Client: What surface of the GTP pyrophosphokinase YwaC does this nanobody cover?
The target is: MVFYEENKKKQDVFVENVQKRTEALVTAGNILMRKRKTGKMKEECNLVKEDSFEQKKKQIEQELEESGLKNIYSEVIWDIIPEINEVSRRISAECGRQVMDNVTWRIKSPESIANKLRRKNREISLDCALRTLNDMAGIRVVCPFQDDVYRMAKAIRKLPGLKVIKVKNYISHPKASGYRSIHVIVEALHNEETVRVEIQVRSVAMNYWAILDHQLCYKNERKETEKLRRELKACSIDIAEIDKRFLKLRKQIEKL
The starting nanobody is: EVQLVESGGGVVQPGGSLRLSCAASGFRFFLHGMSWVRQAPGKGPEWVSSISNFEGEILYADSVKGRFTISRDNSKNTLYLQMNSLRPEDTALYYCAKEGLYEPGVLDYSSQGTLVTVSS

This is the structural model for those sequences.
Amino acid sequence: MVFYEENKKKQDVFVENVQKRTEALVTAGNILMRKRKTGKMKEECNLVKEDSFEQKKKQIEQELEESGLKNIYSEVIWDIIPEINEVSRRISAECGRQVMDNVTWRIKSPESIANKLRRKNREISLDCALRTLNDMAGIRVVCPFQDDVYRMAKAIRKLPGLKVIKVKNYISHPKASGYRSIHVIVEALHNEETVRVEIQVRSVAMNYWAILDHQLCYKNERKETEKLRRELKACSIDIAEIDKRFLKLRKQIEKL
Amino acid sequence: EVQLVESGGGVVQPGGSLRLSCAASGFRFFLHGMSWVRQAPGKGPEWVSSISNFEGEILYADSVKGRFTISRDNSKNTLYLQMNSLRPEDTALYYCAKEGLYEPGVLDYSSQGTLVTVSS
């Protein structure tokens, strides 16, 4: 039958064209990846001037304002935060006490973006930030006790609609600076798009040190000595011991 | 649903010009790098050009450099390819492709293609 044969021929052509396009995309993508690696080597020539850095920072700021990217991150954050609050409510009911002190969020500032890209020797552009930074959108969960940090992090990792990309346990393996936290890097599907969010889970004690370290080191970037860094790390060890002592006290009180 | 629909193909004399357009929908266009890819009849595929989200990185194949200009308008969700000084060897099916956000160099969707024929 002519009508059937014509429809079958159109279907066969469509299937063949899709496969050819798929093969072409793989080939073209490989060429693009090789082209990008060559370009990065040329940019390592230290051509970034201070005027050029400020111009690139302003460009990032303008692109953030004009693109609506902040709105996308805000929408994703506000999809996640109610789920974190519900997890906290459920776990708090099971424990008979509040297991989360607070949750906050932020979108990384143009200055922070530009500085992080510079420290990583990457192109200072919003394009590069979107492709390579995991912390453009951040959520911070603060818990009273260290075991609450693990409970909350475990439950956050099981939230539906989040794909866990990476978990960094800086409690068991603190950074060299003394920084302690759990970072859960997720991809959130929202309106058929996926974006990355970094969820930091900390105890009140870990958060205390992190805030002070940021304030002290940020203001003293050129005058900081190895002695001051060793003292900051020693403070983090002392604070971690106090954190453990409070956990022990809470468990003793619960036995009464 | 991701959709990429191109237009602007046709027949042109050697030395002529054409402008291809690619209209995007079903995804947030400005989050993604975009590329043009071509395939001549009976030949392997060829990457033509790529442009990043905010035009911070623009790349061309050596065969088209100086003759082709890629651009994008994020407010209109549209990708463009201006092709000047066309040669018979530019004859191909041209299609636009979307890059994955966290997989640089991975092209995950394409248009169906528009035919460009350069002949006298």
């Amino acid at each position: 039958m002519v009508f059937y044969e014509e429809n079958k021929k159109k279907q066969d052509v469509f299937v063949e064209n899709v496969q050819k396009r798929t093969e072409a995309l793989v080939t073209a993508g490989n060429i693009l990846m090789r082209k990008r690696k060559t370009g990065k080597m040329k940019e390592e020539c230290n051509l970034v001037k201070e005027d050029s850095f400020e111009q690139k920072k302003k460009q990032i700021e303008q692109e953030l304002e004009e693109s609506g990217l902040k709105n996308i991150y805000s929408e994703v954050i506000w999809d996640i935060i109610p789920e974190i609050n519900e997890v906290s409510r459920r776990i708090s009911a099971e424990c008979g006490r509040q297991v989360m002190d607070n949750v906050t969020w932020r979108i990384k500032s143009p200055e922070s973006i530009a500085n992080k890209l510079r420290r990583k020797n990457r192109e200072i552009s919003l394009d590069c930030a979107l492709r390579t930074l995991n912390d453009m959108a951040g959520i911070r969960v603060v818990c009273p006790f260290q075991d609450d940090v693990y409970r909350m992090a475990k439950a956050i990792r099981k939230l539906p609609g989040l794909k866990v990309i990476k978990v960094k346990n800086y409690i068991s393996h603190p950074k060299a600076s003394g920084y302690r936290s759990i970072h859960v890097i997720v991809e959130a599907l929202h309106n058929e798009e996926t974006v990355r969010v970094e969820i930091q889970v900390r105890s009140v004690a870990m958060n205390y040190w992190a805030i002070l370290d940021h304030q002290l080191c940020y203001k003293n970037e050129r005058k900081e000595t190895e002695k001051l860094r060793r003292e900051l790390k020693a403070c983090s060890i002392d604070i971690a011991e106090i954190d453990k002592r409070f956990l022990k006290l809470r468990k003793q009180i619960e036995k009464l | 649903e991701v959709q990429l629909v191109e237009s602007g193909g046709g027949v042109v004399q050697p030395g002529g010009s054409l402008r291809l357009s690619c209209a995007a929908s079903g995804f947030r266009f400005f989050l993604h790098g975009m590329s043009w890819v071509r395939q001549a009849p009976g030949k392997g595929p060829e990457w033509v050009s790529s442009i990043s989200n905010f035009e911070g990185e623009i790349l061309y194949a050596d065969s088209v450099k100086g003759r082709f200009t890629i651009s994008r308008d994020n407010s209109k969700n549209t990708l463009y390819l201006q092709m000047n000084s066309l040669r018979p060897e530019d004859t191909a099916l041209y299609y636009c492709a979307k890059e994955g956000l966290y997989e640089p160099g991975v092209l995950d969707y394409s248009s169906q293609g528009t035919l460009v024929t350069v002949s006298s």

Consultant: It covers a mostly helical surface of mixed hydrophobic and charged residues, along with neighbouring strands and loops. All structures and outcomes here are computed, so stronger and weaker describe predictions rather than measured affinities. Numbering is sequential along each chain, not by an antibody scheme.

Client: With the starting nanobody as the baseline, what does Y109W do?

Consultant: Predicted binding is weaker. Binder Y109 only grazes the target's L25, and the tryptophan variant has no reliable modelled placement. The larger ring may be hard to accommodate, but so faint a contact explains little.

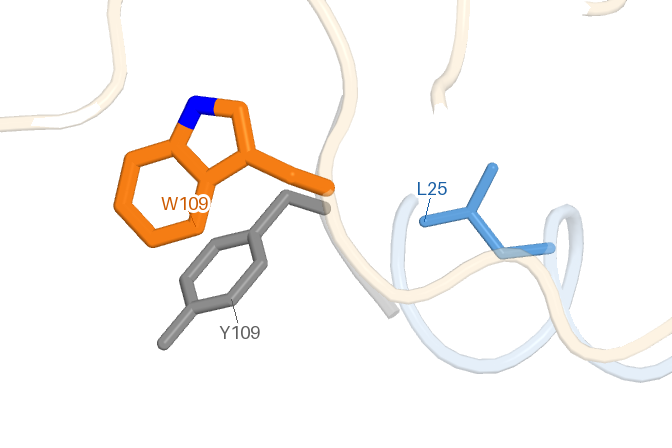
Y109W beside target L25, with the old side chain gray, the new one orange and target residues blue. Here and below, any dashes link polar atoms that lie close in one sampled model; the text follows the consensus of the predictions, so the two can differ.

Client: How about Y102R?

Consultant: It weakens predicted binding. Binder Y102 lies against target E187, V195 and R196 and hydrogen-bonds to the R196 backbone. The variant's contacts are uncertain, but a flexible, positive arginine is plausibly a poor substitute for a flat ring beside another arginine.

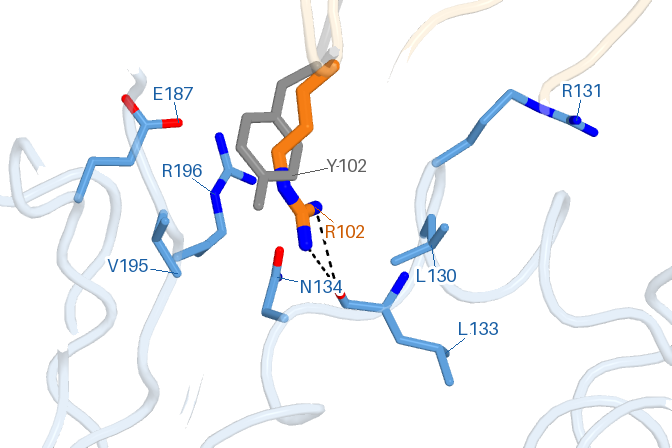
Y102R with nearby target residues, including E187, V195 and R196.

Client: What happens with F54E?

Consultant: Predicted binding is much weaker. The binder's phenylalanine nestles among target E63, S67, L126 and D127, with a backbone hydrogen bond to D127. No dependable complex emerges with glutamate, which probably sacrifices that packing while bringing negative charge near two acidic residues.

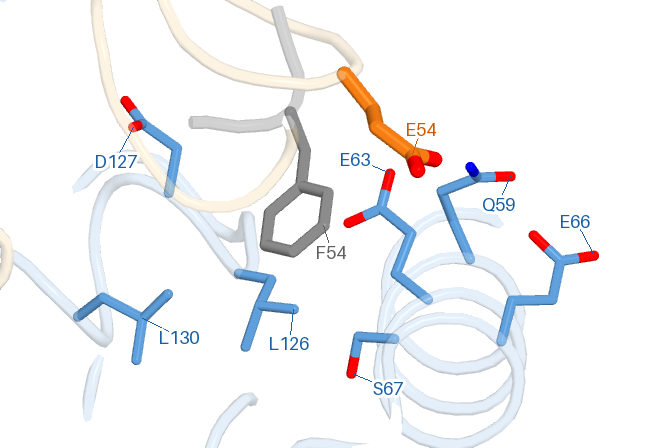
F54E among target residues including E63, S67, L126 and D127.

Client: And L101F?

Consultant: That replacement makes predicted binding far weaker. Binder L101 rests against target L130, and the variant cannot be placed with confidence. Phenylalanine is also hydrophobic, so the likely difficulty is its size or shape.

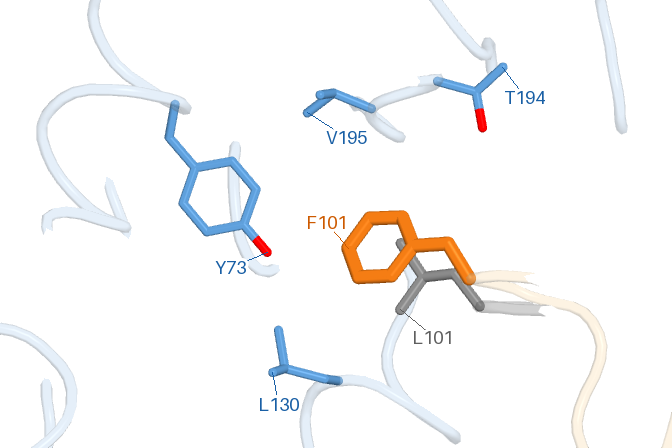
L101F with target Y73, L130, T194 and V195.

Client: What does E55Y give?

Consultant: Much weaker predicted binding. Binder E55 merely brushes target D127, and the tyrosine variant's position on the target is unresolved. The contacts do not explain a loss this large.

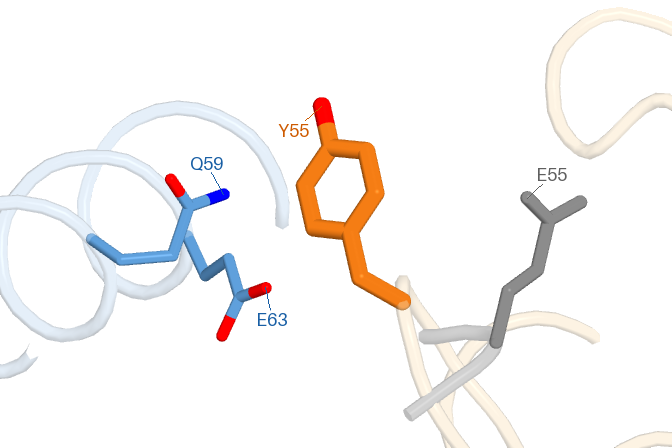
E55Y with target Q59 and E63.

Client: How does G105S fare?

Consultant: It is predicted to bind more weakly, so the starting nanobody remains the baseline. Binder G105 sits lightly against target G29, N30, L32, M33 and R36. A side chain might crowd that spot, though there is no trustworthy structure of the variant to confirm it.

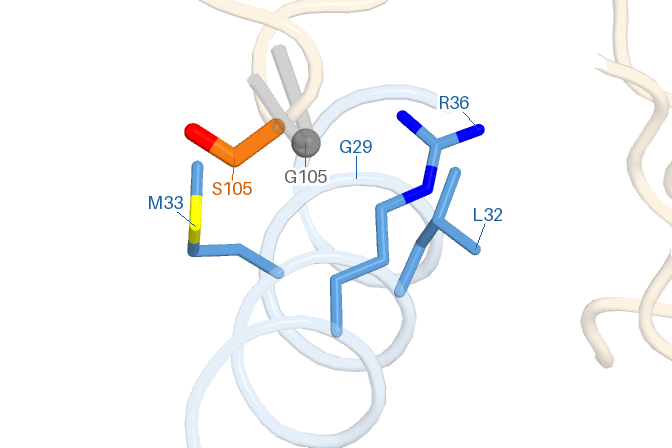
G105S with target G29, L32, M33 and R36.

Client: What about N53P?

Consultant: Predicted binding is much stronger, and this variant becomes the baseline. Binder N53 makes a backbone hydrogen bond to target D127, whereas proline packs against target L130. Elsewhere, binder L59 gains contact with target R36, and binder P104 with target R131. Proline's ring probably supplies a nonpolar partner for the leucine while stiffening the loop.

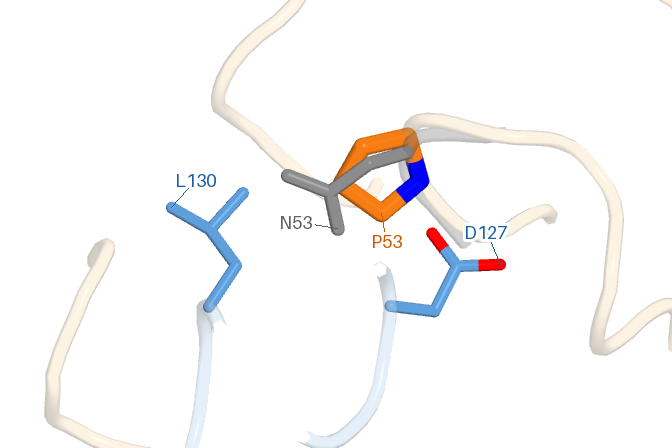
N53P with target D127 and L130.

Client: On that baseline, what does G105A do?

Consultant: Predicted binding weakens, so glycine stays. Where glycine only skims the surface, alanine presses on target L32 and M33. Binder R28 gains a salt bridge to target E75, but binder P104 loses its contact with M33. The methyl group may shift the loop, so added contacts need not mean a better fit.

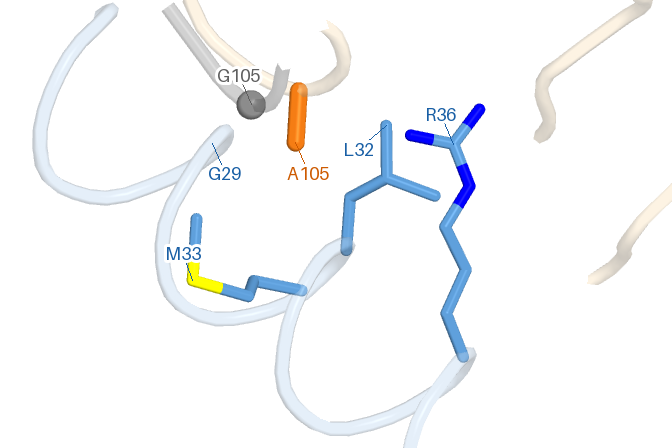
G105A with target G29, L32, M33 and R36.

Client: And P53G?

Consultant: This variant is predicted to bind far more weakly, and proline is kept. Glycine removes the ring that meets target L130, and no convincing bound arrangement results. It also makes the backbone more flexible, so lost packing and lost rigidity could both contribute.

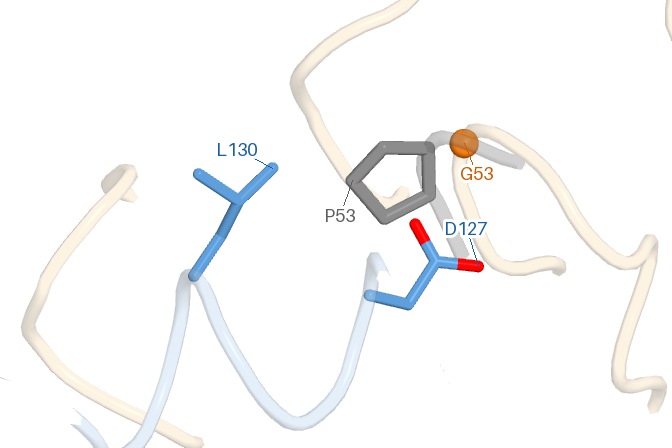
P53G with target D127 and L130.

Client: What comes of G56S?

Consultant: Stronger predicted binding, so the baseline is now N53P+G56S. Binder G56 offers only a backbone hydrogen bond to target D127. Serine keeps it, packs against D127 and adds hydrogen bonds to target E123 and D127. Binder E55 also gains a backbone hydrogen bond to D127. A small hydroxyl donor appears well suited to this acidic patch.

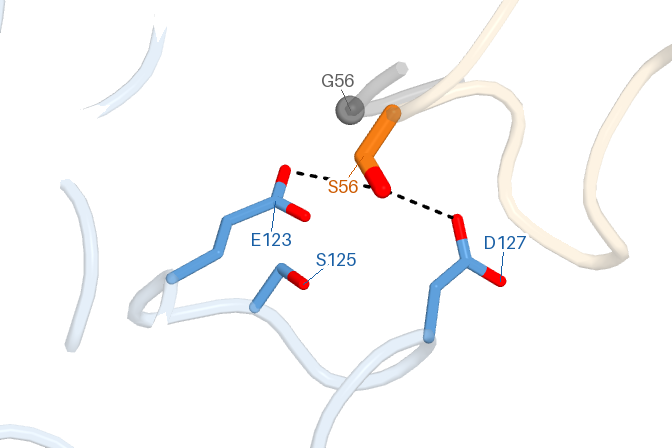
G56S with target E123, S125 and D127.

Client: How does R28T compare?

Consultant: It strengthens predicted binding and joins the baseline. The binder's arginine lies against target I72 and E193. Threonine gives up I72 but still touches E193 and adds a backbone hydrogen bond to it, while binder F30 loses contact with target S67. The shorter side chain may let the backbone settle closer to E193, outweighing the lost packing and positive charge.

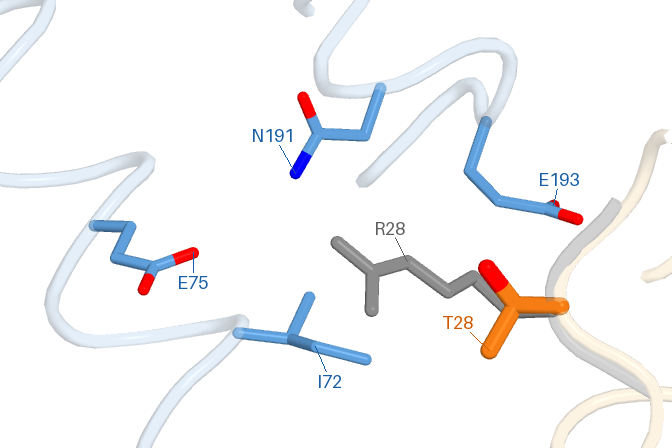
R28T with target I72, E75, N191 and E193.

Client: What is the effect of L101G?

Consultant: Predicted binding is weaker, so leucine stays. Glycine loses the packing against target L130 and makes no lasting contact of its own. Binder F30 regains target S67 and binder Y102 picks up target T194, while binder P104 loses target M33. Together with L101F, this suggests that the site prefers a medium-sized aliphatic side chain.

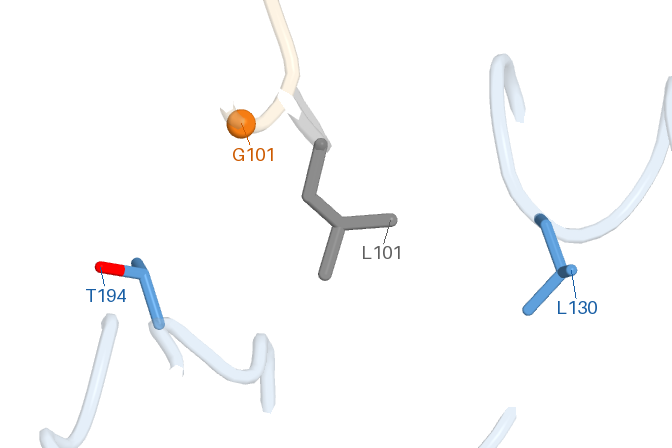
L101G with target L130 and T194.

Client: What does G105S do on the current baseline?

Consultant: Predicted binding is essentially unchanged, and glycine is retained. In place of glycine's glancing contacts, serine packs against target L32 and M33 and hydrogen-bonds to target R36, while binder P104 loses M33. That bond, which alanine's side chain cannot form, may offset the cost of crowding. The same replacement weakens predicted binding in the starting nanobody, so its effect seems to depend on the rest of the binder.

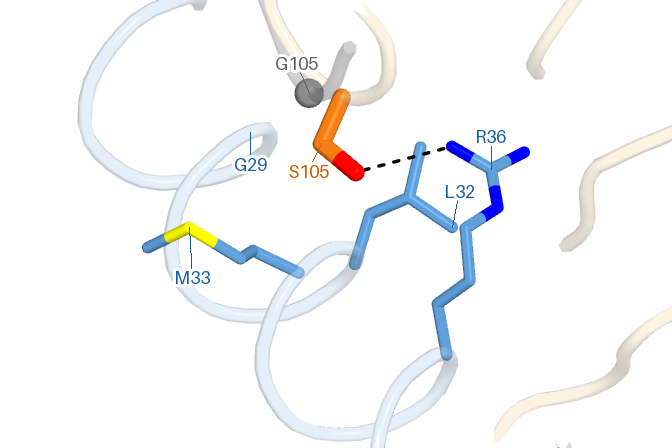
G105S beside target G29, L32, M33 and R36.

Client: And Y109F?

Consultant: Predicted binding stays about level, and the baseline keeps tyrosine. Either ring makes only marginal contact with target L25. The hydroxyl therefore looks dispensable, although the bulkier tryptophan is disfavored.

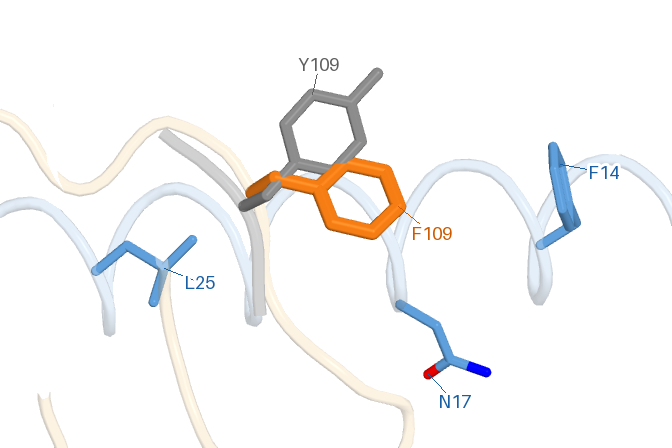
Y109F with target F14, N17 and L25.

Client: Which variant is best overall?

Consultant: R28T+N53P+G56S, which has a confidently modelled interface and much stronger predicted binding than the starting nanobody.
Its sequence is: EVQLVESGGGVVQPGGSLRLSCAASGFTFFLHGMSWVRQAPGKGPEWVSSISPFESEILYADSVKGRFTISRDNSKNTLYLQMNSLRPEDTALYYCAKEGLYEPGVLDYSSQGTLVTVSS

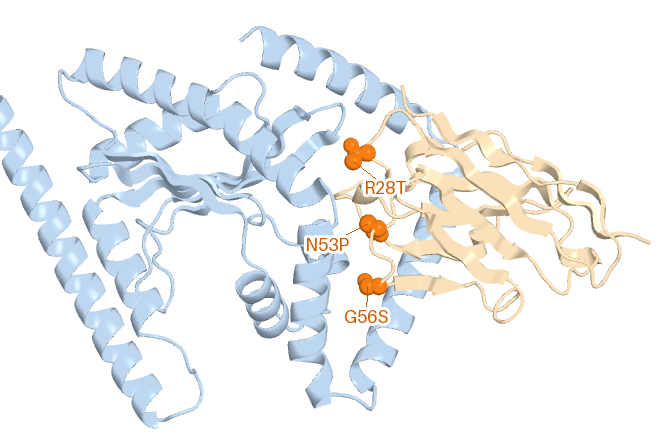
The whole final complex, with the target pale blue, the binder pale orange and the side chains of R28T+N53P+G56S as orange spheres.

Client: So what does this target want from a binder?

Consultant: The predictions favor hydrogen-bond donors around target D127, supplied by binder S52, S56 and the nearby backbone, with the F54 ring packed alongside. Target L130 suits compact nonpolar partners, proline at binder position 53 and leucine at 101. Threonine is favored at 28, by target E193, and tyrosine at 102, against target V195 and R196.

In the modelled complex, binder W47 and L107 also cover the helix around target A28, while binder E57 and E99 form salt bridges with target R36, and binder D62 with target K35. No variant tests those positions.

On the binder, the predictions argue against trading the rings at 54 and 102 for glutamate and arginine respectively, introducing larger aromatics at 55, 101 or 109, and placing glycine at 53 or 101. At 105, neither alanine nor serine improves on glycine.